Scientist: The target is a bacterial four helix bundle protein: MKTFRTFRLASKFYKLCRALPLKGTMRDQLLRAASSIALNLAEGRGKSSLKDQRRFFHIALGSLRECQAIFILEELEESPAYKVLDSLGAHLYRLIQNMQ

The starting binder is: SEEEALINYISGLDFMKNLIRQMIEQGTTKKSAIGVLSEAYGAVESEKVKALIKKLIKQISEIPESAVKSLFEKFLEEHQ

Here is the predicted structure of the unmutated complex.
């Protein structure tokens, strides 16, 4: 089984988030949300039913929206991580749309 | 470079640990845990982290469902 491209993008996003100048609770919240995107992508990919896949991909989307909010609140929209987050969102949106 | 390798190791291990913490919290099944770790194996850049993931996948495959949580907790303890 080859790599899941959207998962690889989520992994890259996580790595970039670690490099951001965030501290304390906000940093912990961002890293948790970022890893939650990856986790739910992998879980959704492994499900046999479309209903279960959609459920996990929608959870990943919620985590992605949480990441977006943190970037806006912390004024990090100019960072390379934000560009990757935007791309990740586009990929996730397409996954969800292609399911029905 | 040695510095880039260290950064990739630290970042990859931290990513792996966060995935494991969340799998414990969610009660992820043995089958799903192997799937998640297999995806992480393909995504991380550190050969040391890849080796840790591969070892953990093998260990999971050799134990019953009920023992997976304890194995994860031991892993997190060993790697702080």
């Amino acid at each position: 089984m080859k790599t899941f491209r959207t998962f690889r993008l989520a992994s890259k996003f996580y790595k970039l988030c670690r490099a951001l100048p965030l501290k304390g609770t906000m940093r912990d919240q961002l890293l948790r949300a970022a890893s939650s995107i990856a986790l739910n992508l992998a879980e959704g990919r492994g499900k046999s039913s479309l209903k279960d896949q959609r459920r996990f991909f929608h959870i990943a989307l919620g985590s992605l929206r949480e990441c977006q909010a943190i970037f806006i609140l912390e004024e990090l929209e100019e960072s390379p991580a934000y560009k990757v987050l935007d791309s990740l969102g586009a990929h996730l949106y397409r996954l969800i749309q292609n399911m029905q | 470079s040695e510095e880039e390798a260290l950064i990739n190791y630290i970042s990859g291990l931290d990513f792996m640990k966060n995935l494991i913490r969340q799998m414990i919290e969610q009660g992820t099944t043995k089958k799903s845990a192997i799937g998640v770790l297999s995806e992480a194996y393909g995504a991380v850049e550190s050969e040391k982290v890849k080796a840790l993931i591969k070892k953990l996948i093998k260990q999971i495959s050799e134990i019953p469902e009920s023992a997976v949580k304890s194995l994860f907790e031991k892993f997190l303890e060993e790697h702080q």

Colleague: All structures and outcomes here are computed predictions, with no experimental check.

Scientist: What does Val36Asn, in the binder's second helix, do?

Colleague: The modelled interface deteriorates sharply. Valine rests against target Leu39 and Ala42, whereas with asparagine the binder cannot be placed reliably. A polar amide probably gives up water there without finding a hydrogen-bond partner.

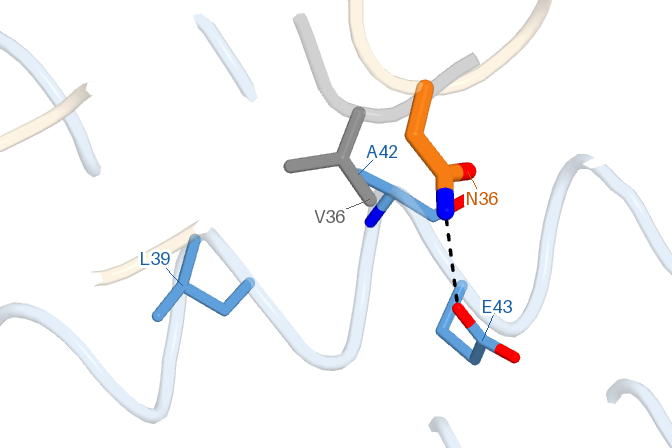
Val36Asn near target Leu39, Ala42 and Glu43, with the old side chain gray, the new one orange and target residues blue. Dashes in these pictures mark polar contacts in a single prediction; the text goes by what most predictions agree on, which may be fewer bonds.

Scientist: And Ser11Met, in the first helix?

Colleague: Predicted affinity is far lower. The binder's serine only grazes target Tyr14, Lys15 and Arg18, and the variant has no dependable binding position. A long side chain may be hard to accommodate here.

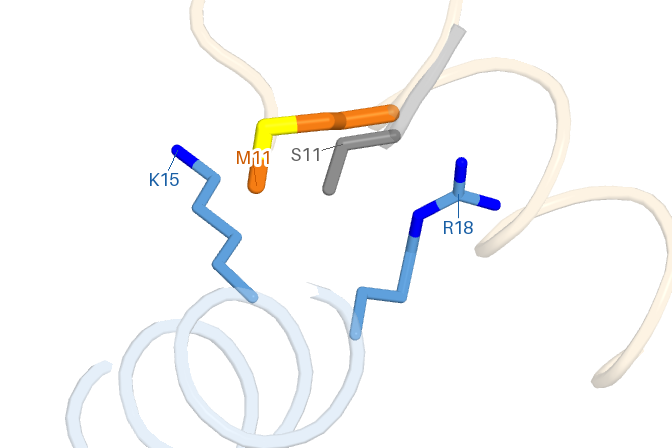
Ser11Met beside target Lys15 and Arg18.

Scientist: What about Ala43Ser, in the second helix?

Colleague: The modelled interface deteriorates badly. Alanine nestles against target Phe7 and Arg8; with serine, the docking becomes uncertain. The added hydroxyl presumably suits that close, nonpolar contact poorly.

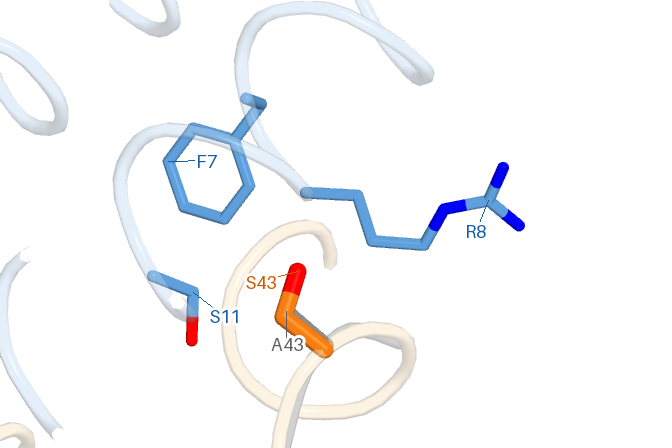
Ala43Ser with target Phe7, Arg8 and Ser11.

Scientist: How does Asp14Phe fare in the first helix?

Colleague: It gives much lower predicted affinity. Aspartate hydrogen-bonds to target Tyr14 and forms a salt bridge with target Arg18. Phenylalanine can do neither, which may explain why no trustworthy complex emerges.

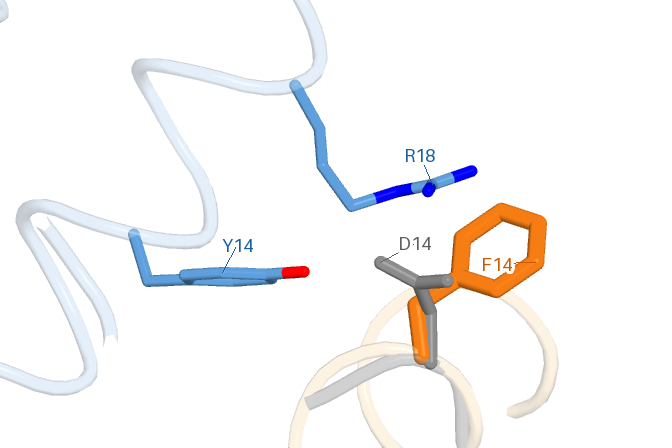
Asp14Phe, overlaid on the earlier pose, with target Tyr14 and Arg18.

Scientist: The next step is Glu39Met, in the second helix.

Colleague: The modelled interface improves greatly, and this becomes the incumbent, the design that further substitutions build on. Glutamate lies against target Phe4, Phe7 and Ala42 and pairs with Arg45. Methionine gives up the salt bridge but touches all of these, plus target Thr3. This largely nonpolar patch seems to prefer an uncharged partner. Elsewhere, binder Gln26 replaces Thr28 in hydrogen-bonding to target Glu43.

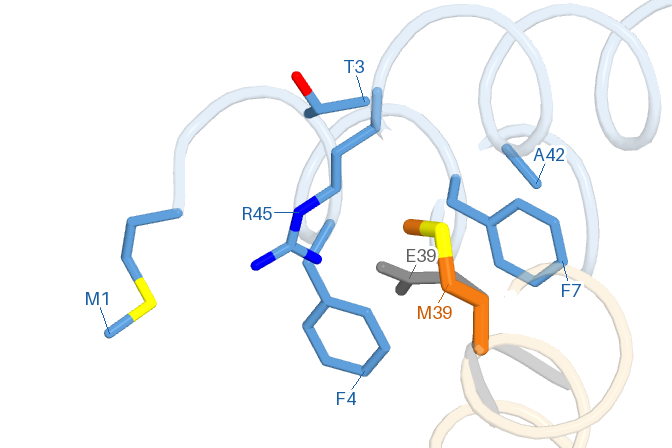
Glu39Met among target Met1, Thr3, Phe4, Phe7, Ala42 and Arg45.

Scientist: What happens with Phe15Leu, in the first helix?

Colleague: Predicted affinity is about the same, so the incumbent stays. Leucine keeps contact with target Ser11 and Tyr14, loses Phe7 and Ala38, and picks up Ser35. A smaller hydrophobic group appears tolerable in this design.

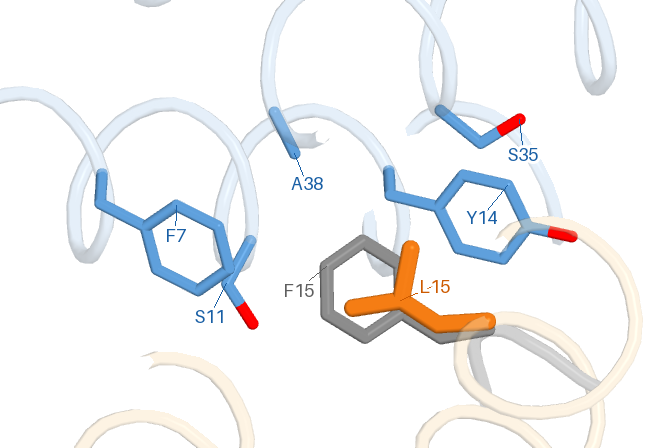
Phe15Leu with target Phe7, Ser11, Tyr14, Ser35 and Ala38.

Scientist: And Met39Phe/Ile63Val, in the second helix and a loop?

Colleague: Predicted affinity is higher, and both are carried forward. Phenylalanine keeps methionine's partners and also reaches target Met1, although binder Ser32 and Val36 lose touch with target Glu43. Neither residue at binder position 63 contacts the target consistently. The ring plausibly fits well beside the target's aromatic residues, but this step cannot separate the two substitutions.

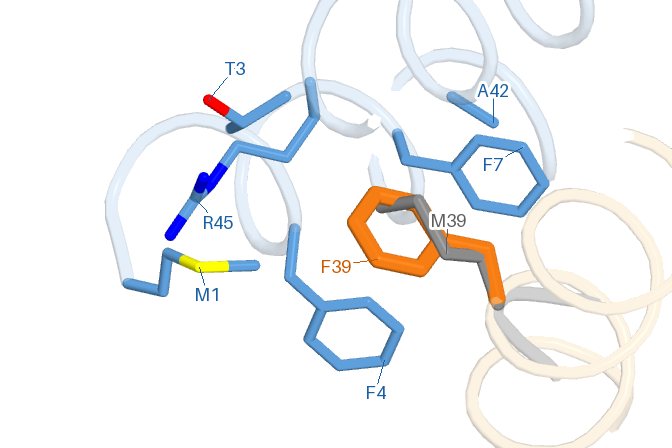
Met39Phe among target Met1, Thr3, Phe4, Phe7, Ala42 and Arg45.

Scientist: What does Phe39Tyr do at that same helical position?

Colleague: The modelled interface deteriorates. Tyrosine retains the ring's contacts except for target Met1. Its hydroxyl may be unwelcome in such nonpolar surroundings, so far as the contacts explain it.

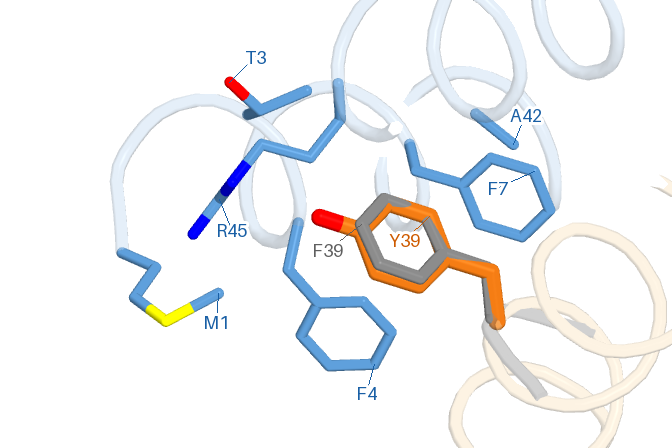
Phe39Tyr with target Met1, Thr3, Phe4, Phe7, Ala42 and Arg45.

Scientist: How about Ile7Glu/Leu19Phe, both in the first helix?

Colleague: Predicted affinity is much lower. Binder position 7 loses its faint contact with target Lys15. At position 19, phenylalanine adds target Phe7 and Ala38 to leucine's partners, Ser35 and Leu39. However, binder Asp14 loses its packing and backbone hydrogen bond with target Tyr14, and binder Ser11 leaves target Lys15. The ring may displace the helix, though the new charge could also be responsible.

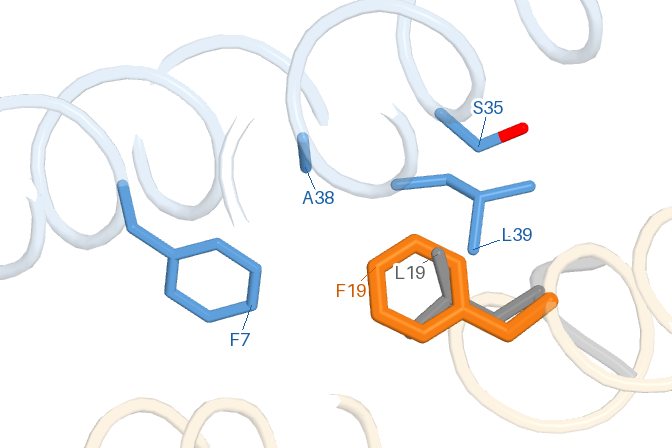
Leu19Phe near target Phe7, Ser35, Ala38 and Leu39.

Scientist: And Phe15Tyr/Gln22Met, along that helix?

Colleague: The modelled interface deteriorates severely, leaving no reliable arrangement. In the incumbent, Phe15 sits among target Phe7, Ser11, Tyr14, Ser35 and Ala38, while binder Gln22 hydrogen-bonds to target Ser35 and the backbone of Arg32. Burying a hydroxyl, removing the amide's bonds, or both could be the cause.

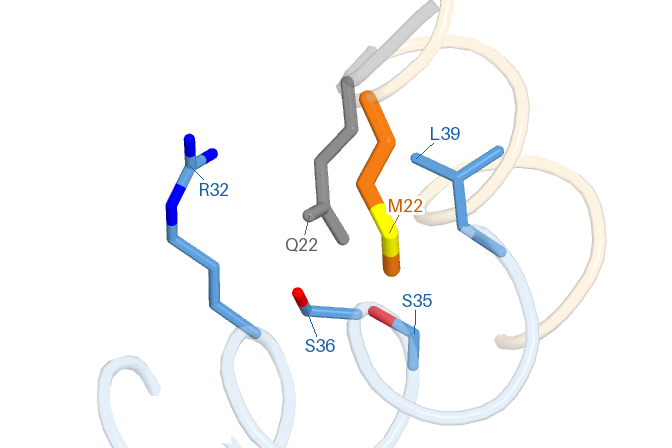
Gln22Met, overlaid on the earlier pose, with target Arg32, Ser35, Ser36 and Leu39.

Scientist: What does Phe15Leu do in the present incumbent?

Colleague: This time predicted affinity is lower. Leucine again loses target Phe7 and Ala38, but phenylalanine now already reaches target Ser35, so perhaps nothing offsets the loss. A substitution that is neutral in one design can be costly in another.

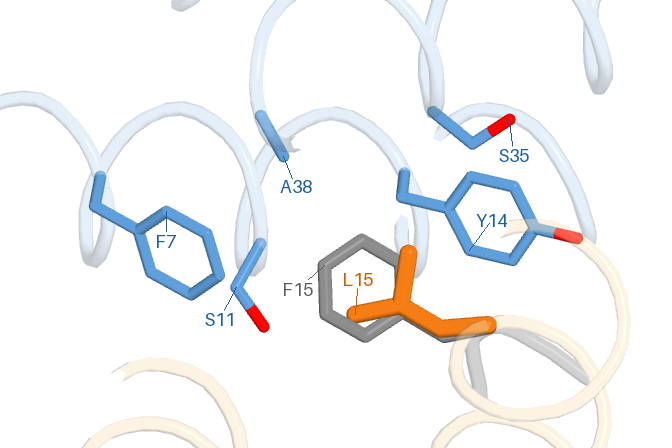
Phe15Leu beside target Phe7, Ser11, Tyr14, Ser35 and Ala38.

Scientist: Next is Ile10Tyr/Ser32Glu, in the first and second helices.

Colleague: Predicted affinity is far lower, and the binder's placement is uncertain. Isoleucine brushes target Arg18, and serine hydrogen-bonds to target Lys47. Glutamate might be repelled by nearby target Glu43, or tyrosine might be too bulky; neither is tested alone.

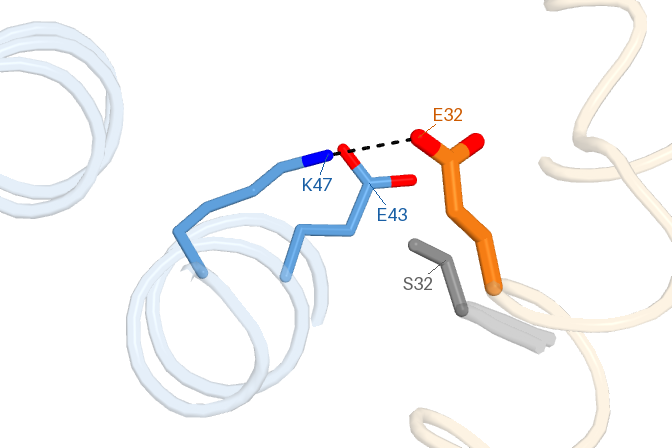
Ser32Glu with target Glu43 and Lys47.

Scientist: What comes of Ala40Arg, in the second helix?

Colleague: The modelled interface deteriorates greatly. Alanine only skims target Phe7. With arginine, the binder adopts a different pose in which the new side chain finds no lasting partner. There is probably too little room for a long, charged group in the original arrangement.

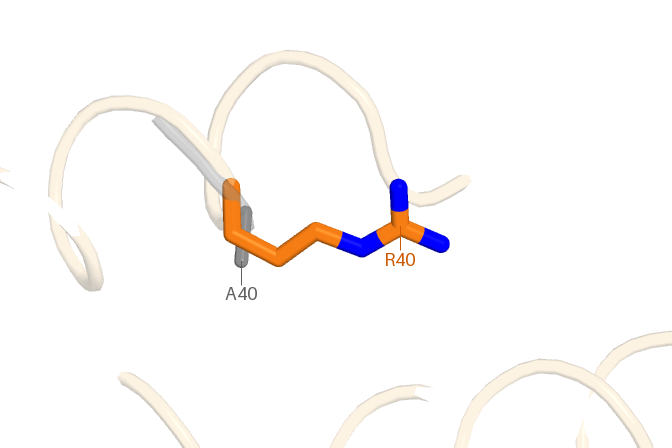
Ala40Arg, with the old binder overlaid on the new pose.

Scientist: How does Ser11Met, in the first helix, fare on this incumbent?

Colleague: Again, predicted affinity is much lower. Methionine keeps serine's contact with target Lys15 and adds Arg18. But binder Asp14 loses its backbone hydrogen bond with target Tyr14, and binder Phe15 and Leu19 lose target Ser35. The extra bulk may wedge the helices apart.

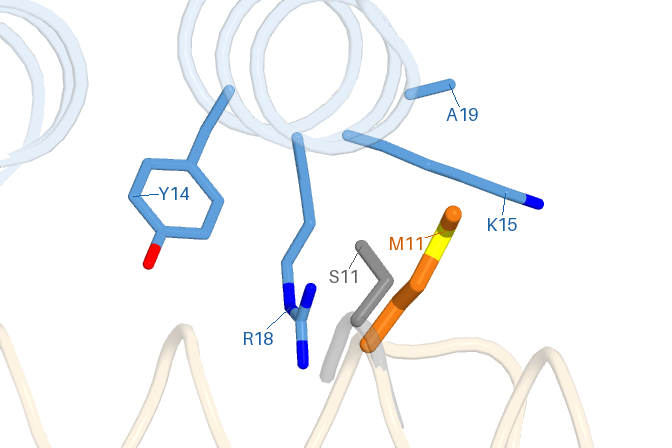
Ser11Met near target Tyr14, Lys15, Arg18 and Ala19.

Scientist: And Phe39Leu, back in the second helix?

Colleague: The modelled interface deteriorates. Leucine holds on to target Phe4, Phe7, Ala42 and Arg45 but misses Met1 and Thr3. Although binder Ala40 now meets target Phe7, the smaller side chain seems to cover the patch less well.

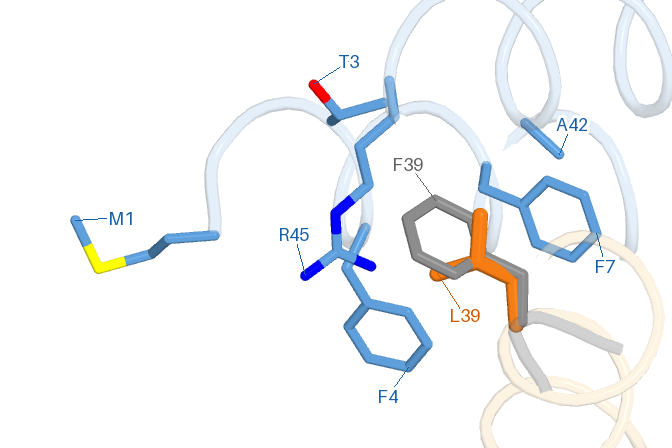
Phe39Leu among target Met1, Thr3, Phe4, Phe7, Ala42 and Arg45.

Scientist: What about Glu25Ala, in the first helix?

Colleague: Predicted affinity is lower. Glutamate forms a salt bridge with target Arg32, while alanine makes no sustained contact, suggesting that this charge pair contributes.

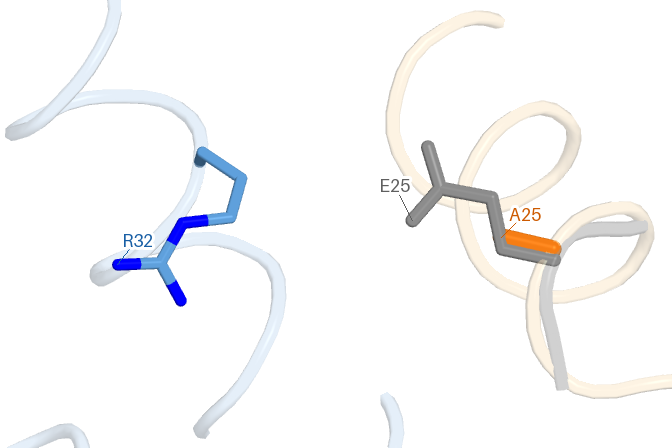
Glu25Ala beside target Arg32.

Scientist: What does Thr28Lys do in the loop between those helices?

Colleague: The modelled interface holds about level, and the incumbent stays. Threonine hardly reaches target Glu43; lysine forms a salt bridge with it, and binder Ser32 gains a hydrogen bond to it. Meanwhile, binder Gln26 loses its bond to that glutamate, and binder Phe39 loses target Met1. The gains and losses may cancel.

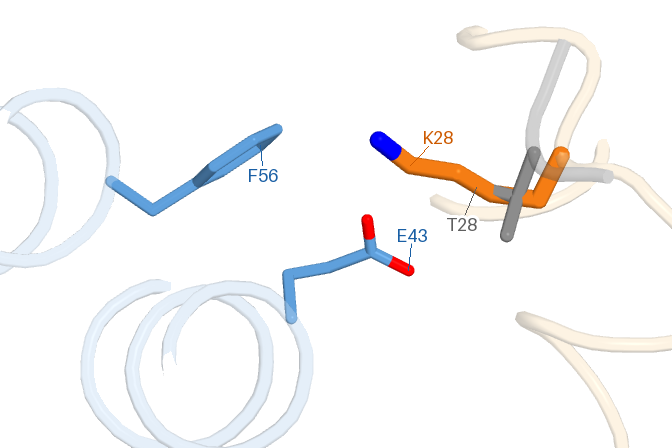
Thr28Lys with target Glu43 and Phe56.

Scientist: And Gln26Arg, in the first helix?

Colleague: The modelled interface improves, giving a new incumbent. Glutamine hydrogen-bonds to target Glu43. Arginine makes a salt bridge there, hydrogen-bonds to target Asn40 and lies along target Leu39. Its long stem and charged tip appear well matched to this boundary between nonpolar and acidic surface.

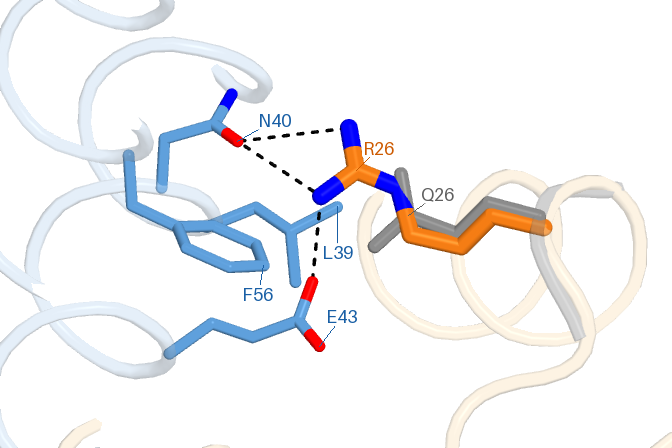
Gln26Arg near target Leu39, Asn40, Glu43 and Phe56.

Scientist: Which design is best overall?

Colleague: The one carrying Gln26Arg/Glu39Phe/Ile63Val. Its interface is confidently modelled, and its predicted affinity is far higher than the starting binder's. Its sequence is: SEEEALINYISGLDFMKNLIRQMIERGTTKKSAIGVLSFAYGAVESEKVKALIKKLIKQISEVPESAVKSLFEKFLEEHQ

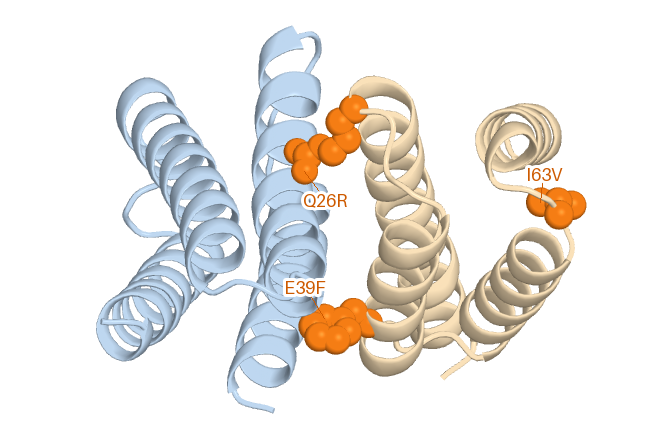
The final complex, with the target pale blue, the binder pale orange and side chains that differ from the start as orange spheres.

Scientist: So what does this target want from a binder?

Colleague: The predictions favor a large hydrophobic residue at binder position 39, against target Phe4, Phe7 and Ala42, with phenylalanine ahead of tyrosine or leucine. Binder Phe15, Val36 and Ala43 extend that nonpolar face, and binder Leu19 and Met23 cover target Leu39.

Around it, they favor complementary charges: binder Asp14 with target Arg18, binder Glu25 with target Arg32, and binder Arg26 with target Glu43. Binder Asn8, Asn18 and Gln22 supply hydrogen bonds, though none is tested alone.

They argue against bulk at binder positions 11 and 40, polar replacements at 36 and 43, and removing the acids at 14 and 25. A larger side chain should be judged by the contacts its neighbors lose as well as those it gains.